# A nanobody against a YopX protein domain-containing protein

Our target was a YopX protein domain-containing protein from Paenibacillaceae: MKREIKFRAWDSETKEMSYDFLSKNWLKVSIESPYVEIMQYTGVHDDTDEQAELYDGDIAEVEYEGQKHICKVQYCGSGYMFVADSLPDGYLWFSEFIEFDRKYCWAEGTKKLGNIYEHPHLLEVESK

Our starting nanobody, numbered sequentially along the chain, was: QVQLQESGGGLVQAGGSLRLSCAASGRTSSIVITGWFRQAPGKEREFVAAIGSRAGRTKYVDSVKGRFTISRDNSKNTVYLEMNSLKPEDTAVYYCGAIDPSTYGITEPSEVNYWGQGTQVTVSS

A model of the two together, with the target as the first chain:
Amino acid sequence: MKREIKFRAWDSETKEMSYDFLSKNWLKVSIESPYVEIMQYTGVHDDTDEQAELYDGDIAEVEYEGQKHICKVQYCGSGYMFVADSLPDGYLWFSEFIEFDRKYCWAEGTKKLGNIYEHPHLLEVESK
Amino acid sequence: QVQLQESGGGLVQAGGSLRLSCAASGRTSSIVITGWFRQAPGKEREFVAAIGSRAGRTKYVDSVKGRFTISRDNSKNTVYLEMNSLKPEDTAVYYCGAIDPSTYGITEPSEVNYWGQGTQVTVSS
Repeated sequence: MKREIKFRAWDSETKEMSYDFLSKNWLKVSIESPYVEIMQYTGVHDDTDEQAELYDGDIAEVEYEGQKHICKVQYCGSGYMFVADSLPDGYLWFSEFIEFDRKYCWAEGTKKLGNIYEHPHLLEVESK
Repeated sequence: QVQLQESGGGLVQAGGSLRLSCAASGRTSSIVITGWFRQAPGKEREFVAAIGSRAGRTKYVDSVKGRFTISRDNSKNTVYLEMNSLKPEDTAVYYCGAIDPSTYGITEPSEVNYWGQGTQVTVSS
């Protein structure tokens, strides 16, 4: 399977996520803007029938030791992690969840809920 | 740098059991998944089993499911392969392999970042 390389861009001024900003020839402006955040596709889908694509900065529900954790997908410079305070030392390696067949690559036991820019409240856990 | 050292190989009768160990040393915090591979004479090295260093998720090739169990002891930086109900077809050199965070899969030998030197397992009929 050929690896798919693609990006999305969040514009904090317009409050919009763009999955096609490269096709509009806006790459240089986006990279230079202090208001634009660029996120790469991880190459991996979630474990749902919708097969949602997981990007850097996504928020996903991750099953670990029989419990569900709300995690941020985060790149650490050497690889991706699921990050949440409820996890041991705050993270689990992305690679431990990866399954694939001839057509698809997915993170087992995961469900995409949103991302940190469009859905910041998903990471705010109020248990009272 | 990560070094992997296998032990526990040997000669066993069909139906018997062996326990392989893979001790890791060096920068062991960079190990994400540790697994076992095997190579029979004239064959390519094939995936057997793997276990994750933090989540502890396990994977097995179909031919060993129910007979082999992979486990870990993080306090000793050691991964074990308990092999039960051994068959002559299980005869091979068994290699320990590990990947770091930059790699998504461990089931292909070309994806493995660190290898041990191997330990021989021989199952006689």

Every structure and binding outcome here was predicted by computer, not measured.

## Ile31Phe/Ala55Trp

We began with Ile31Phe/Ala55Trp, and predicted affinity fell sharply. The binder's Ala55, in CDR2, had nestled against the target's Tyr64, Glu96 and Phe97, while its Ile31, in CDR1, only grazed the target's Trp93. No reliable complex emerged. Tryptophan may have crowded alanine's niche, though either mutation could have been responsible.

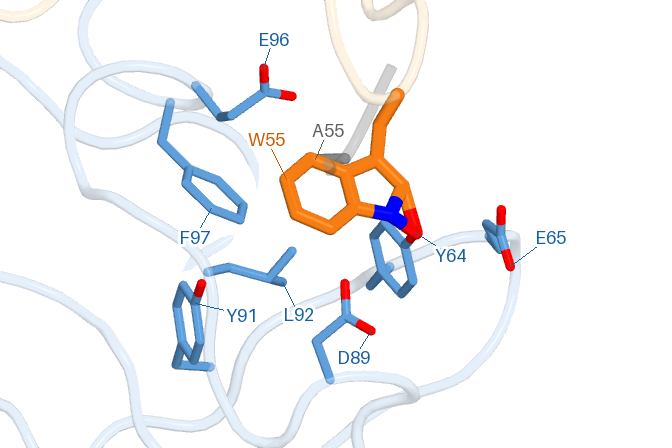
Ala55Trp near the target's Tyr64, Glu96 and Phe97, with the old side chain gray, the new one orange and target residues blue. The close-ups each come from a single predicted structure, whose polar contacts are dashed; only those that persist from model to model count as bonds in the text.

## Ala55Ile/Arg57Lys/Lys59Tyr/Ser102His

Ala55Ile/Arg57Lys/Lys59Tyr/Ser102His presumably made the binder far inferior to the running best, still our starting design. The binder's Arg57 had formed salt bridges with the target's Glu99 and Glu108, and its Lys59 and Ser102 had hydrogen-bonded to the target's backbone. Lysine keeps arginine's charge but offers fewer hydrogen bonds. Without a trustworthy structure, we could not assign blame.

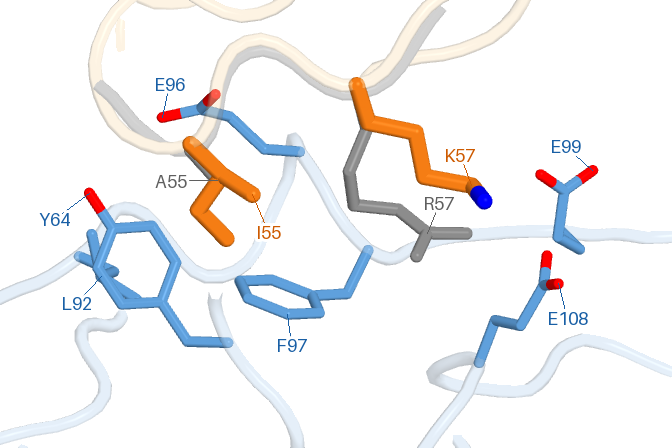
Ala55Ile and Arg57Lys, overlaid on the earlier pose, near the target's Tyr64, Glu96, Glu99 and Glu108.

## Ala55Pro/Gly105Leu

For Ala55Pro/Gly105Leu, computed affinity dropped far below the running best, and the binding pose became uncertain. Proline lacks a backbone NH, so it may have disrupted the hydrogen bond between binder position 55 and the target's Glu96. The binder's Gly105, in CDR3, had only brushed the target's Phe100.

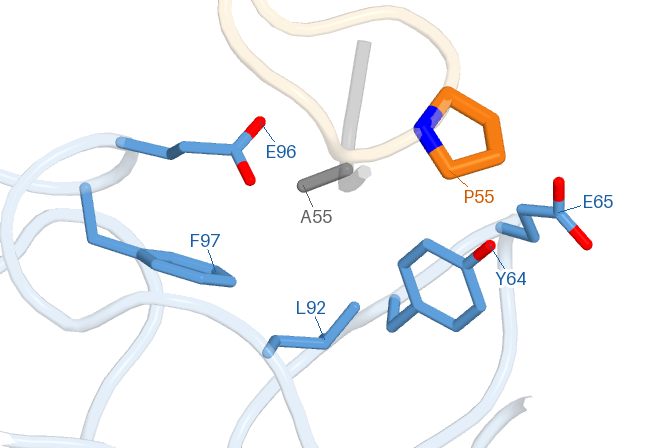
Ala55Pro, overlaid on the earlier pose, near the target's Tyr64, Glu96 and Phe97.

## Ser29Phe/Ser53Ala

With Ser29Phe/Ser53Ala, predicted affinity again fell steeply, leaving no dependable pose. The binder's Ser29 had made no lasting contact, and its Ser53 had bonded to the target's Glu96 through backbone atoms that alanine also has. The contacts did not explain this loss.

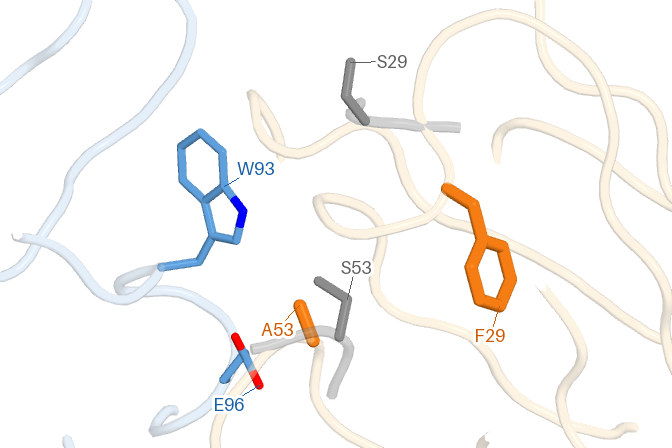
Ser53Ala and Ser29Phe, overlaid on the earlier pose, with the target's Trp93 and Glu96.

## Ser53Ala/Arg54Lys/Gly105Tyr/Ile106Tyr

Ser53Ala/Arg54Lys/Gly105Tyr/Ile106Tyr was predicted to bind better than the running best, and we carried all four mutations forward. Look at CDR3, where two nearly idle positions found partners. The binder's Tyr105 packed against the target's Met1, Phe100 and Cys105, and its Tyr106 hydrogen-bonded to the backbone of the target's Ile98. Covering that greasy surface plausibly helped.

In CDR2, Lys54 kept the salt bridge to the target's Asp89. Ala53 kept the backbone bond to the target's Glu96, casting suspicion on Ser29Phe in the previous round.

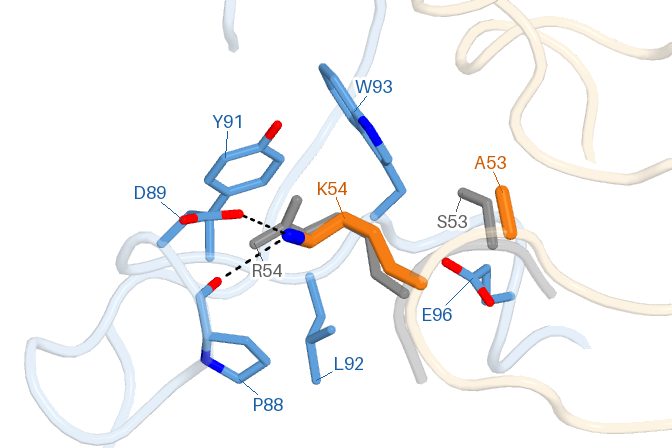
Arg54Lys and Ser53Ala near the target's Pro88, Asp89, Leu92 and Glu96.

## Ala55Phe/Asp100Glu/Ser102Asp/Tyr104Phe

For Ala55Phe/Asp100Glu/Ser102Asp/Tyr104Phe, modelled affinity fell well below the new running best, with no convincing complex. The binder's Tyr104 had lain against the target's Val44 and Ile98 while hydrogen-bonding to the backbone of Thr42, and phenylalanine lacks that hydroxyl. The variant also put a ring at position 55 and extra negative charge into CDR3, so several causes were possible.

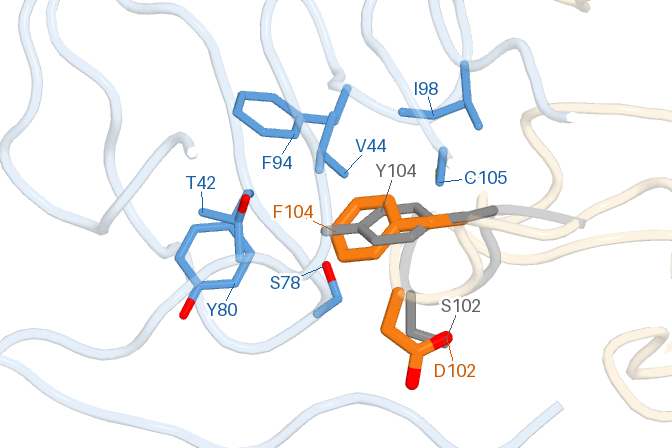
Tyr104Phe and Ser102Asp near the target's Thr42, Val44, Ser78 and Ile98.

## Val32Pro/Lys54Val/Ala55Trp/Arg57Met

Next came Val32Pro/Lys54Val/Ala55Trp/Arg57Met, and predicted affinity plunged. No pose could be trusted, but notice the chemistry: the binder gave up both positive charges that had paired with the target's Asp89 and Glu108. It also regained tryptophan at position 55 and lost the valine resting on the target's Trp93.

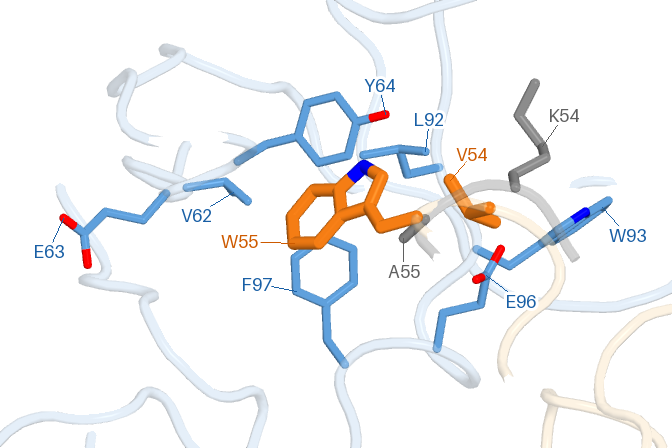
Ala55Trp and Lys54Val, overlaid on the earlier pose, near the target's Tyr64, Leu92 and Glu96.

## Gly52Arg/Ala53Ser/Lys54Phe/Tyr104Asn

Gly52Arg/Ala53Ser/Lys54Phe/Tyr104Asn presumably left the binder much weaker than the running best, and its placement was unresolved. Phenylalanine at binder position 54 could not form a salt bridge with the target's Asp89, and asparagine at 104 offered little to the hydrophobic patch around the target's Val44. Arginine may also have been too large for position 52.

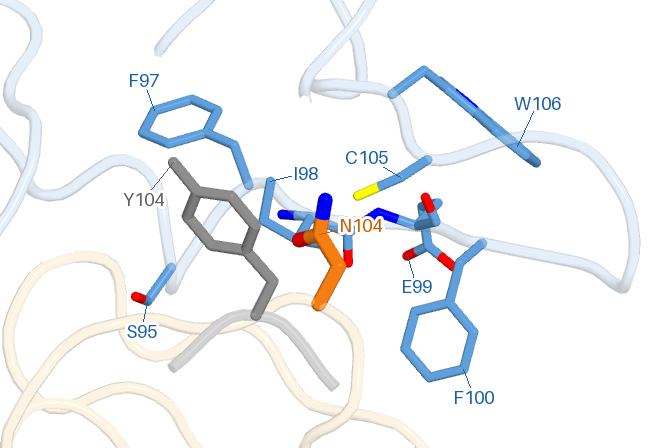
Tyr104Asn, overlaid on the earlier pose, near the target's Ile98, Phe100 and Cys105.

## Ile33Lys/Gly52Ala/Lys54Arg

For Ile33Lys/Gly52Ala/Lys54Arg, predicted affinity rose, giving us a new running best. The binder's Ile33 had simply rested on the target's Ser95. Lys33 hydrogen-bonded to the backbone of both Ser95 and Ile98, as suits an amine facing exposed carbonyls. The binder's Ala52 settled against the target's Glu96, and its restored Arg54 kept the bridge to Asp89. These gains apparently outweighed the packing lost at the binder's Ala55.

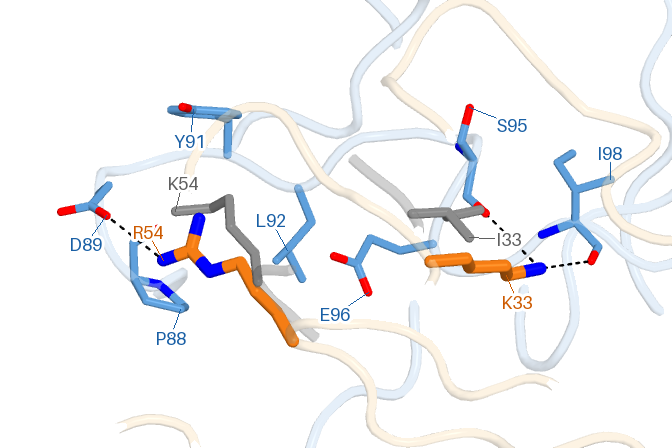
Lys54Arg and Ile33Lys near the target's Asp89, Ser95, Glu96 and Ile98.

## Ala55Val/Lys59Arg

Ala55Val/Lys59Arg raised computed affinity, and both mutations joined the running best. The binder's Val55 recovered packing against the target's Tyr64, Glu96 and Phe97. Perhaps valine filled a niche that larger residues overfilled, although isoleucine is only one carbon bigger and none was tried alone.

Meanwhile, the binder's Lys59 had hardly reached the target's Glu99. Arg59 formed a salt bridge with it, and also packed against the target's Phe100 and bonded to its backbone. The binder's Arg57 lost its bridge to Glu108.

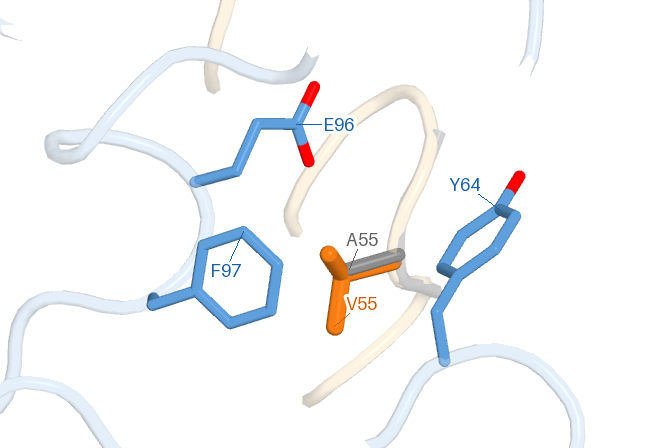
Ala55Val beside the target's Tyr64, Glu96 and Phe97.

## Ala52Gly/Pro101Gln/Tyr106Arg

Ala52Gly/Pro101Gln/Tyr106Arg was expected to bind far worse than the running best, and yielded no credible pose. The binder's Pro101 had sat against the target's Ser78 and Trp93, and its Tyr106 against Glu99 and Phe100. Replacing both rings with flexible polar chains may have loosened CDR3.

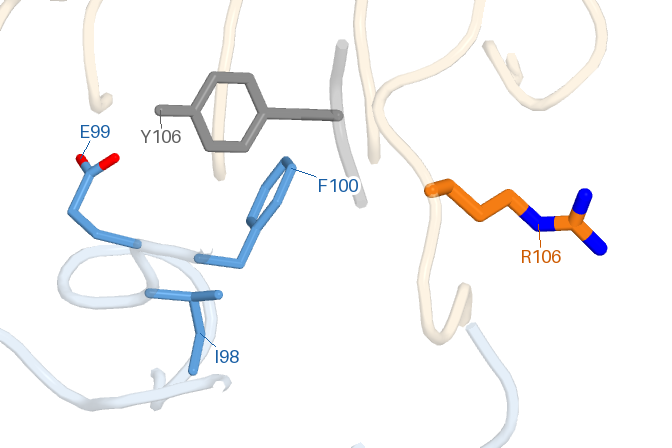
Tyr106Arg, overlaid on the earlier pose, near the target's Ile98, Glu99 and Phe100.

## Tyr105Phe/Tyr106Asn

For Tyr105Phe/Tyr106Asn, predicted affinity fell far below the running best. Here we could see what changed. The binder's Phe105 still touched the target's Met1 but had left Phe100 and Cys105. Its Asn106 lost the hydrogen bond to the target's Glu99 and only skimmed Phe100. Together, the tyrosines had probably anchored this patch.

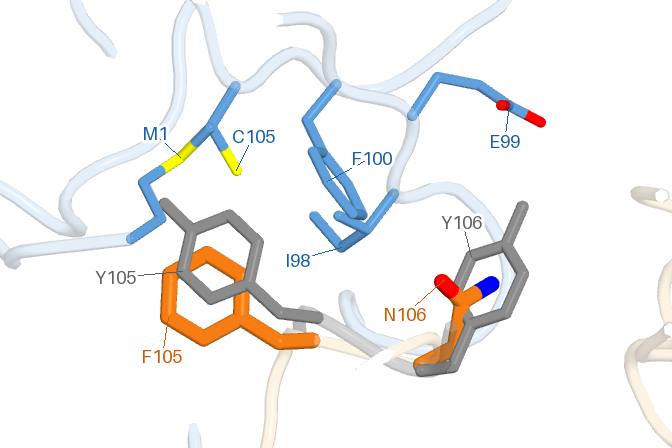
Tyr105Phe and Tyr106Asn near the target's Met1, Glu99, Phe100 and Cys105.

## Lys33Trp/Arg54His/Arg59Ser/Tyr106Ile

With Lys33Trp/Arg54His/Arg59Ser/Tyr106Ile, modelled affinity dropped heavily. The binder's Trp33 lost the bond to the target's Ile98, and its His54 gained a hydrogen bond to Glu96 but lost the Asp89 salt bridge. Its Ser59 and Ile106 both let go of the target's Glu99 and Phe100. New backbone bonds from the binder's Arg57 apparently could not compensate.

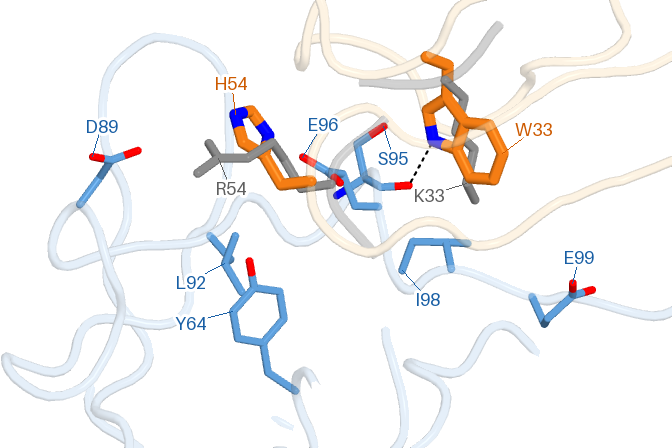
Arg54His and Lys33Trp near the target's Asp89, Ser95, Glu96 and Ile98.

## Arg57Leu/Tyr106Asp/Thr107Phe

Arg57Leu/Tyr106Asp/Thr107Phe presumably made the binder far inferior to the running best. The binder's Leu57 and Phe107 kept their predecessors' packing, but its Asp106 lost steady contact altogether. An acid beside the target's Glu99 was plausibly repelled, and removing arginine took away a nearby positive charge.

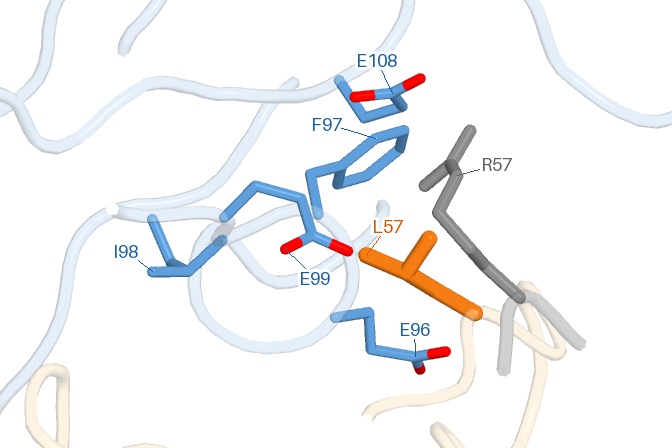
Arg57Leu near the target's Phe97, Glu99 and Glu108.

## Ala52Gly/Arg59Lys/Tyr106Ile

For Ala52Gly/Arg59Lys/Tyr106Ile, predicted affinity sank far below the running best, with no reliable pose. The binder's Arg59 and Tyr106 had both gripped the target's Glu99 and Phe100. Lysine and isoleucine had engaged little there in earlier designs, so that grip was probably lost.

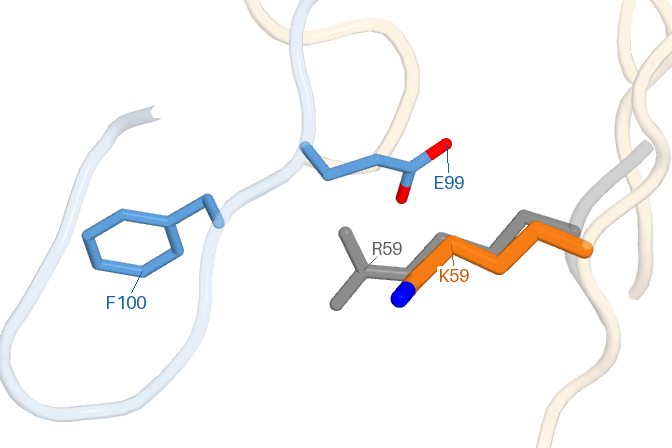
Arg59Lys beside the target's Glu99 and Phe100.

## What this target wants from a binder

The best design came from the Ala55Val/Lys59Arg round and carried Ile33Lys/Gly52Ala/Ser53Ala/Ala55Val/Lys59Arg/Gly105Tyr/Ile106Tyr. It had a confidently modelled interface and was predicted to bind far better than our starting nanobody.

Its sequence was: QVQLQESGGGLVQAGGSLRLSCAASGRTSSIVKTGWFRQAPGKEREFVAAIAARVGRTRYVDSVKGRFTISRDNSKNTVYLEMNSLKPEDTAVYYCGAIDPSTYYYTEPSEVNYWGQGTQVTVSS

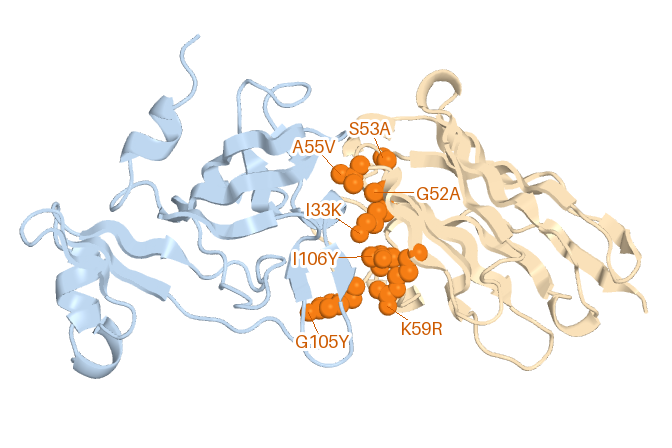
The final complex, with the target pale blue, the binder pale orange and side chains changed from the start as orange spheres.

So what did the predictions favor? Around the target's short Phe94 to Phe97 helix, they favored binder Lys33 bonding to the backbone, a compact hydrophobic Val55 against Tyr64 and Phe97, and a CDR2 backbone that bonded to Glu96. They favored positive charge facing the target's acids: arginine or lysine at binder position 54 for Asp89, and arginine at 59 for Glu99. In CDR3, they favored Pro101 against the target's Trp93 and tyrosines at 104, 105 and 106, covering hydrophobic surface around the target's Val44 and Phe100 while adding hydrogen bonds.

They disfavored variants that put proline or anything larger than valine at binder position 55, removed the charge at 54, or gave up those tyrosines. Because mutations always came in groups, each of these preferences remained an inference.